The target is an LprI-like lysozyme inhibitor N-terminal domain-containing protein from Rhodobacterales: MKRLLAAMLCAFCVPSAVFSDPATECGGSSQVEIGACVAETLERVDLTVDIYLGFAMRAAEALDEITGRSSAVPALDAGQAAWSAYRDAHCDYVGATFGGGSGTAIGVDSCKIKLGRDRAEDLMRYAQ

The starting binder is a nanobody of 118 residues: QVQLVESGGGLVQAGGSLRLSCAASRSLLFYFSMGWYRQAPGKQRELVADIRLSRKTNYADSVKGRFTIARDNAKNTAYLQMNSLKPEDTAVYYCNARLSPDRDDGLWGQGTQVTVSS

The site is helical, with acidic E43, D46, D50, E61 and D77 set among nonpolar residues such as L47, L53, M57 and A81. The binder reaches it with its three CDR loops and framework residue N73, numbered sequentially along the chain. Every structure and outcome here is computed, by predicting the complex and assessing its interface, and none is measured.

## Variant 1: positions 52 and 54

We begin in CDR2, with R to H at position 52 and S to H at position 54. The variant is a far poorer predicted binder than the starting design. R52 forms salt bridges with the target's E43 and D50, while S54 hydrogen-bonds to D50 and, through a backbone contact, to Q80. With both replaced, no reliable complex emerges, and we cannot separate their effects.

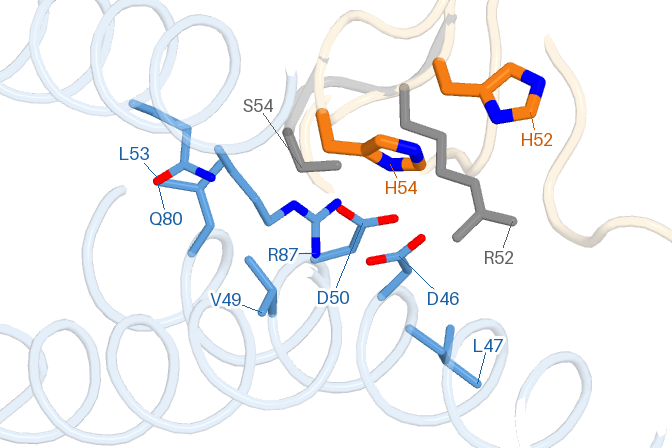
R to H at 52 and S to H at 54 near the target's D46, D50 and Q80, with old side chains gray, new ones orange and target residues blue. Dashes in these pictures mark polar contacts in a single prediction; the text counts only contacts that most of the models share.

## Variant 2: positions 30 and 55

Combining F to Y at position 30 with R to G at position 55 gives a much poorer predicted binder. Originally, F30 rests against the target's R58 and E61, and R55 pairs with its D77 while touching A81 and S84. Glycine has no side chain for that job, but the placement is uncertain and either substitution could be responsible.

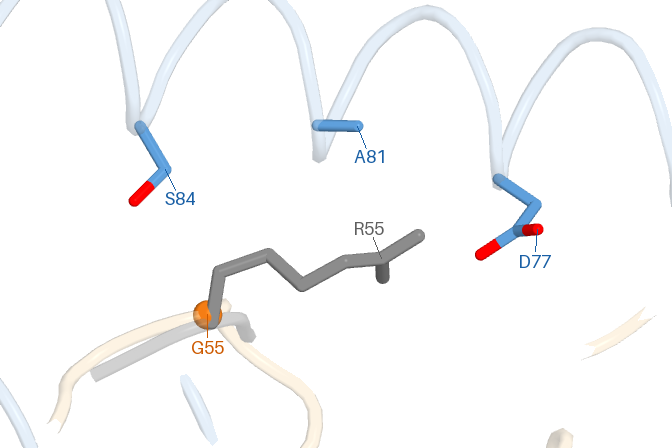
R to G at 55, overlaid on the earlier pose, with the target's D77, A81 and S84.

## Variant 3: positions 52 and 55

Next come R to Y at position 52 and R to I at position 55, making a far poorer predicted binder. Together they remove the charges that pair with the target's E43, D50 and D77. The model settles on no convincing arrangement.

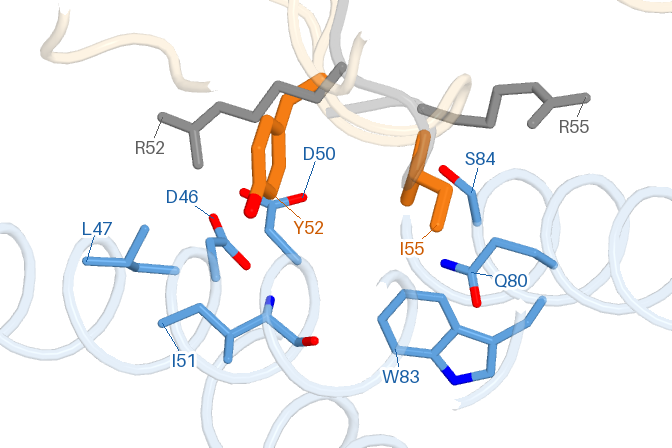
R to Y at 52 and R to I at 55, overlaid on the earlier pose, near the target's D50, Q80 and S84.

## Variant 4: position 55

R to S at position 55, alone, yields a much poorer predicted binder, without a dependable pose. Serine is probably too short to span the target's D77, A81 and S84 as arginine does. Since size and charge change together, we cannot yet say which matters.

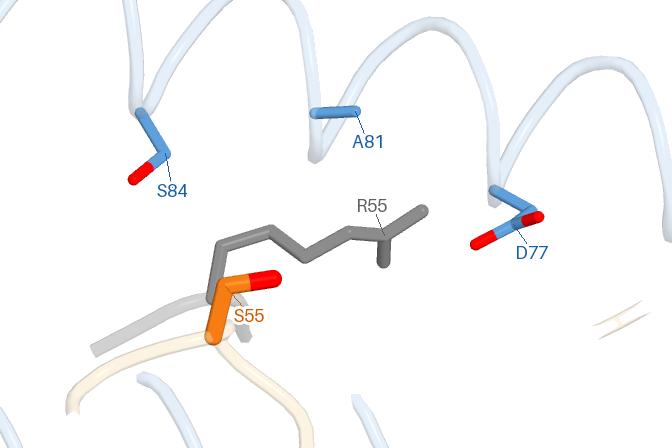
R to S at 55, with the target's D77, A81 and S84.

## Variant 5: position 30

With F to P at position 30, in CDR1, we get a far poorer predicted binder that cannot be placed with confidence. Proline removes the aromatic ring lying against the target's R58 and E61. It also restricts the backbone, which may reshape the loop.

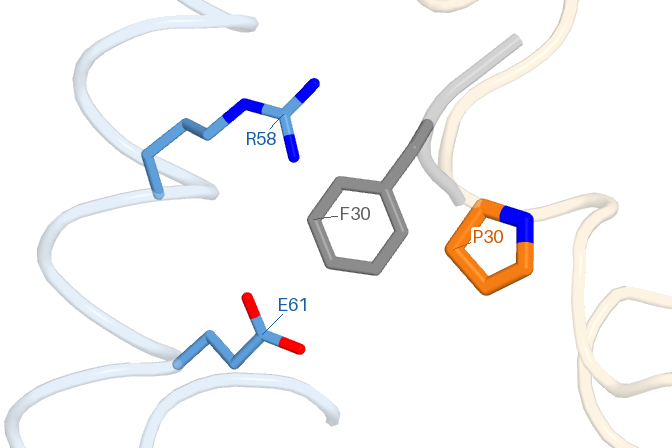
F to P at 30, overlaid on the earlier pose, with the target's R58 and E61.

## Variant 6: position 54

S to Y at position 54 produces a much poorer predicted binder. Serine sits close to the target's D50 and Q80, whereas the tyrosine variant finds no trustworthy fit. Both side chains offer a hydroxyl, so the likely difficulty is accommodating the ring.

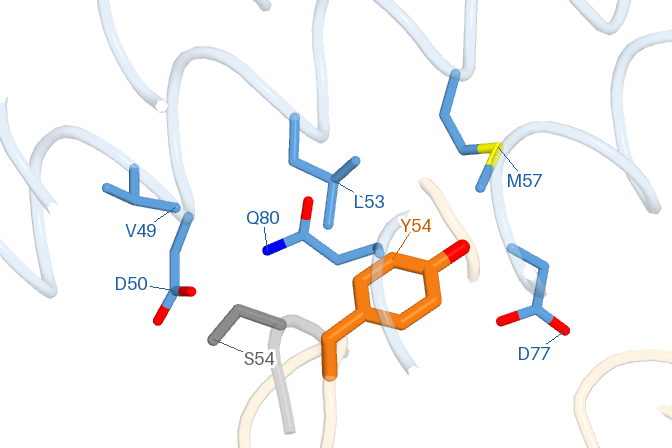
S to Y at 54, with the target's D50, L53 and Q80.

## Variant 7: position 31

Y to F at position 31 makes a better predicted binder, which becomes the current lead. The substitution removes just a hydroxyl from CDR1. Neither residue touches the target consistently, so the contacts do not explain the gain.

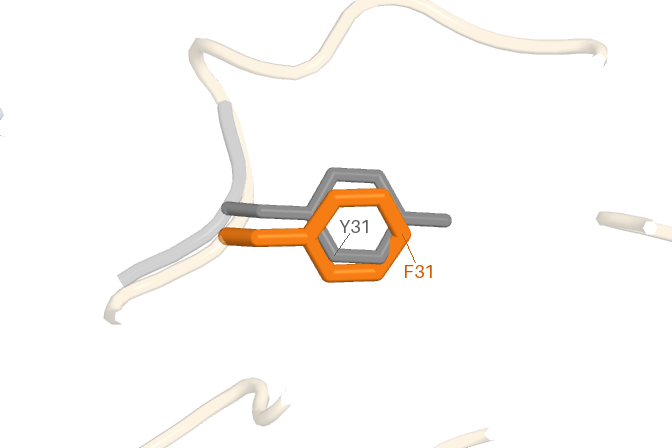
Y to F at 31, with no target residue near enough to draw.

## Variant 8: position 54

After S to T at position 54, the design is a far poorer predicted binder than the current lead. Threonine keeps the hydrogen bond to the target's D50 and adds packing against V49, D50 and L53, but the backbone hydrogen bond moves from Q80 to S84. Perhaps the extra methyl group nudges the loop out of place. More contacts need not mean a better fit.

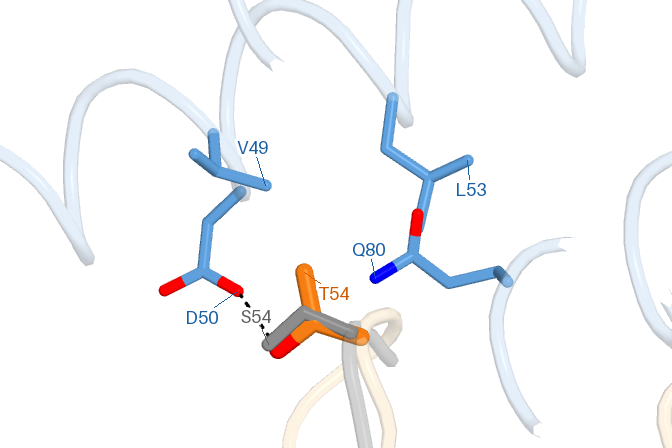
S to T at 54, with the target's V49, D50, L53 and Q80.

## Variant 9: position 30

Substituting F to S at position 30 leaves a poorer predicted binder. In the current lead, the ring leans on the target's R58, while serine makes no lasting contact. A small side chain apparently leaves useful surface uncovered.

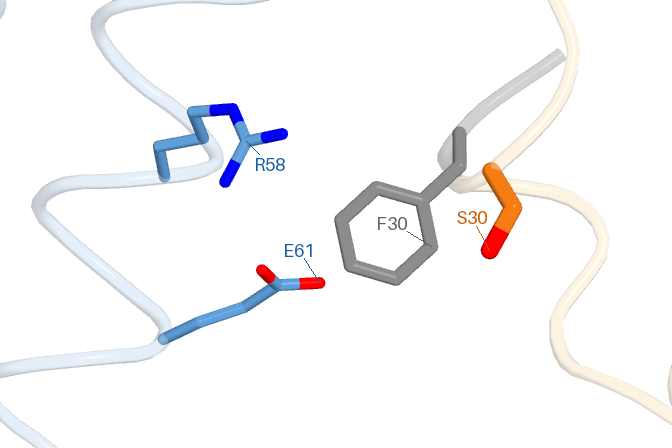
F to S at 30, with the target's R58 and E61.

## Variant 10: position 55

R to Y at position 55 gives a better predicted binder and is carried forward alongside F31. Arginine offers a salt bridge to the target's D77 and packing on A81. Tyrosine hydrogen-bonds to D77 instead, lies against D77, Q80 and A81, and adds a backbone hydrogen bond with S84. The charge is therefore dispensable. Set beside serine, this suggests a need for a long side chain that covers the helix and reaches D77 with a polar tip.

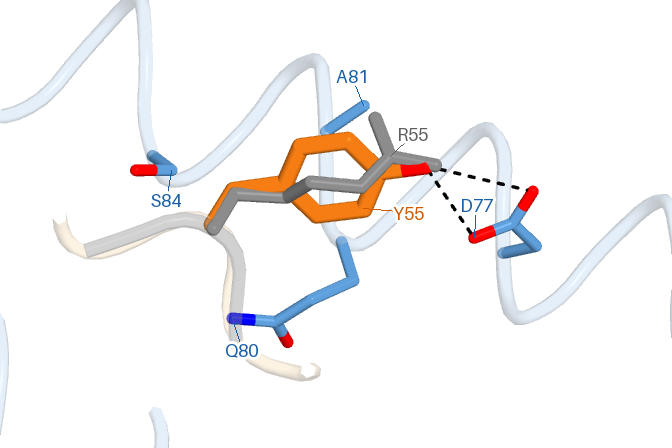
R to Y at 55, with the target's D77, Q80, A81 and S84.

## Variant 11: position 32

The variant with F to S at position 32 is a poorer predicted binder than the current lead. Phenylalanine presses against the target's D50, and serine has no stable contact. Even beside an acidic residue, the ring's bulk seems more useful than a small polar group.

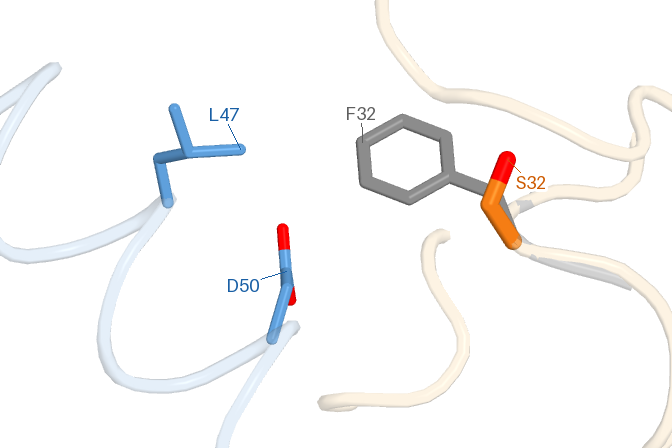
F to S at 32, with the target's L47 and D50.

## Variant 12: position 101

In CDR3, P to F at position 101 makes a comparable predicted binder, and the current lead keeps its proline. Both residues pack against the target's L47, suggesting that either nonpolar ring can serve this leucine.

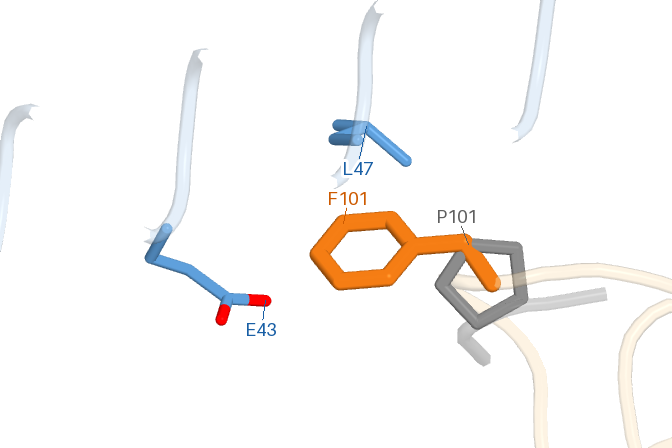
P to F at 101, with the target's E43 and L47.

## Variant 13: position 52

R to A at position 52 results in a poorer predicted binder. Alanine only grazes the target's D50, where arginine forms a salt bridge. Nearby, the binder's K56 loses its salt bridge to D46, although S54 gains a backbone hydrogen bond to D50. That bond seemingly cannot replace two charge pairs.

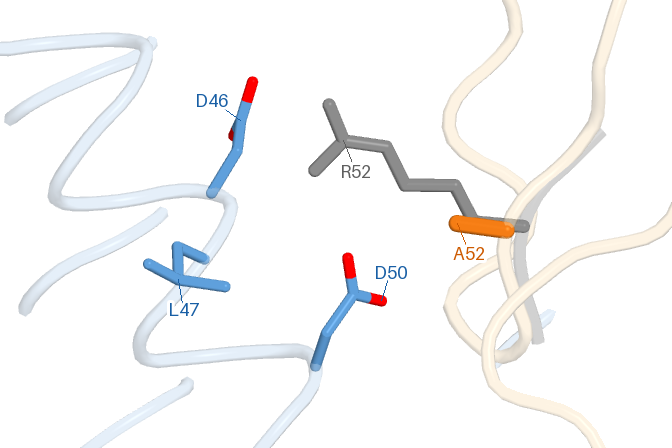
R to A at 52, with the target's D46, L47 and D50.

## Variant 14: position 52

R to Y at position 52, now by itself, makes a poorer predicted binder. The ring packs against the target's D50 but cannot form the salt bridge. Elsewhere, the binder's S54 gains a backbone hydrogen bond to D50, its R71 pairs with D77, and its N73 stops packing on D77. With both small and large neutral replacements falling short, positive charge probably matters here.

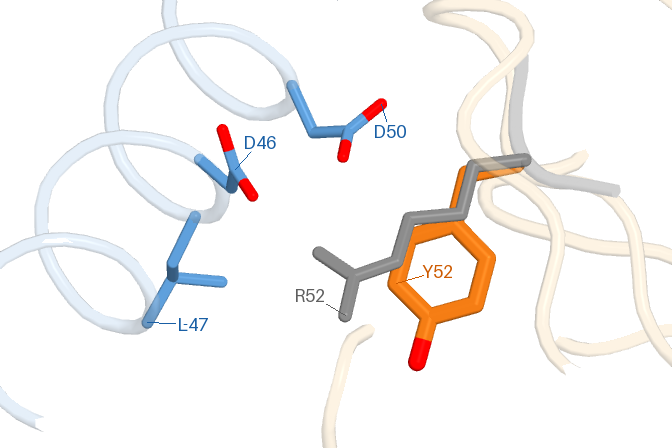
R to Y at 52, with the target's D46, L47 and D50.

## Variant 15: positions 29 and 30

Pairing L to I at position 29 with F to Y at position 30 gives a better predicted binder, and both join the current lead. Isoleucine, like leucine, sits against the target's M57. F30 has no persistent contact in the preceding lead, whereas Y30 packs on R58 and hydrogen-bonds to E61. That new bond is a plausible explanation, though neither substitution is tested alone.

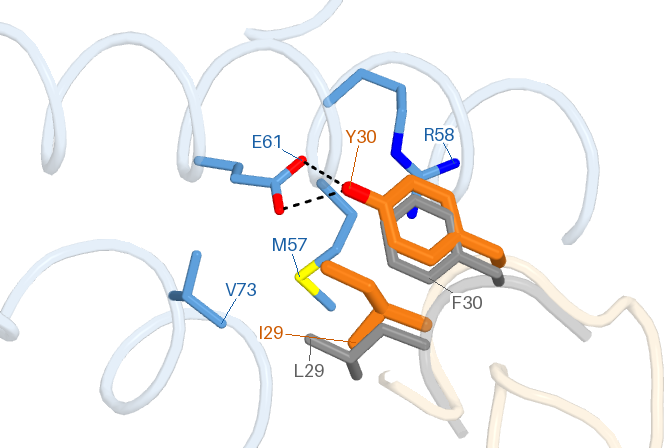
L to I at 29 and F to Y at 30, with the target's M57, R58 and E61.

## Variant 16: positions 53 and 54

With L to F at position 53 and S to R at position 54, we have a far poorer predicted binder. In the current lead, the binder's L53 meets the target's own L53, and S54 bonds to D50 and Q80. The enlarged pair has no well-defined pose. Crowding would fit the other results at 54, but phenylalanine may contribute too.

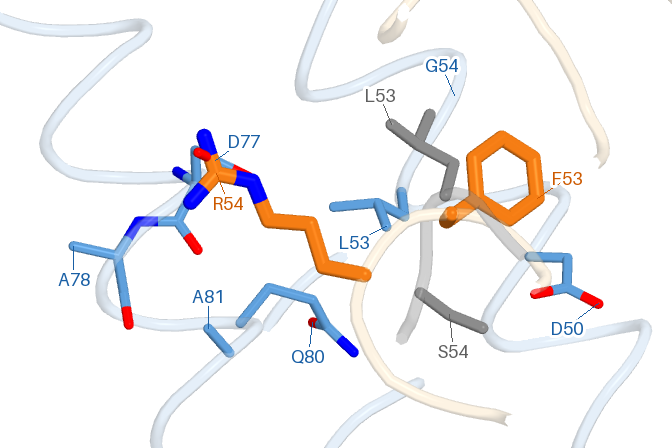
L to F at 53 and S to R at 54, overlaid on the earlier pose, near the target's D50, L53 and Q80.

## What this target wants

The best design overall is variant 15, carrying I29, Y30, F31 and Y55. It is a far better predicted binder than the start, with a confidently modelled interface.

Its sequence is: QVQLVESGGGLVQAGGSLRLSCAASRSLIYFFSMGWYRQAPGKQRELVADIRLSYKTNYADSVKGRFTIARDNAKNTAYLQMNSLKPEDTAVYYCNARLSPDRDDGLWGQGTQVTVSS

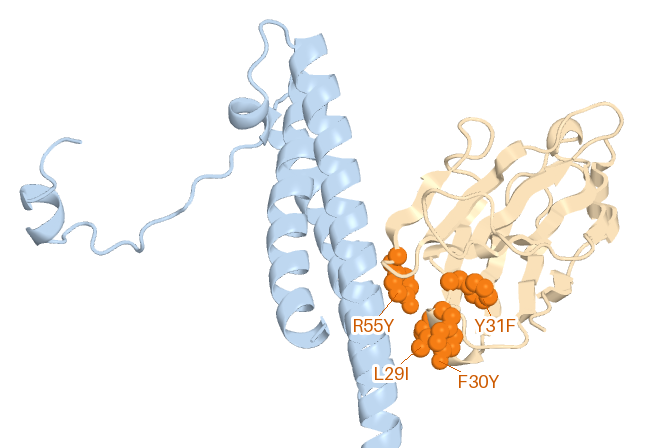
The final complex, with the target pale blue, the binder pale orange and side chains that differ from the start as orange spheres.

The predictions favor an interface centered on CDR2. They favor positive charge at binder position 52, facing the target's E43 and D50, and serine at 54, bonding with D50 and Q80. At 55, they prefer tyrosine, which covers Q80 and A81 while hydrogen-bonding to D77. The binder's L53 against the target's L53, K56 against E43 and D46, and N73 against D77 complete this region, though none is varied alone.

Around that center, the models favor aromatic rings at binder positions 30, facing R58 and E61, and 32, facing L47 and D50. The best design pairs tyrosine at 30 with isoleucine at 29 against the target's M57. Phenylalanine is preferred at 31 for reasons the contacts leave open, and 101 accepts either proline or phenylalanine.

The predictions argue against enlarging position 54, even by a methyl group, against neutralizing 52, against shrinking 30, 32 or 55 to serine, and against proline at 30.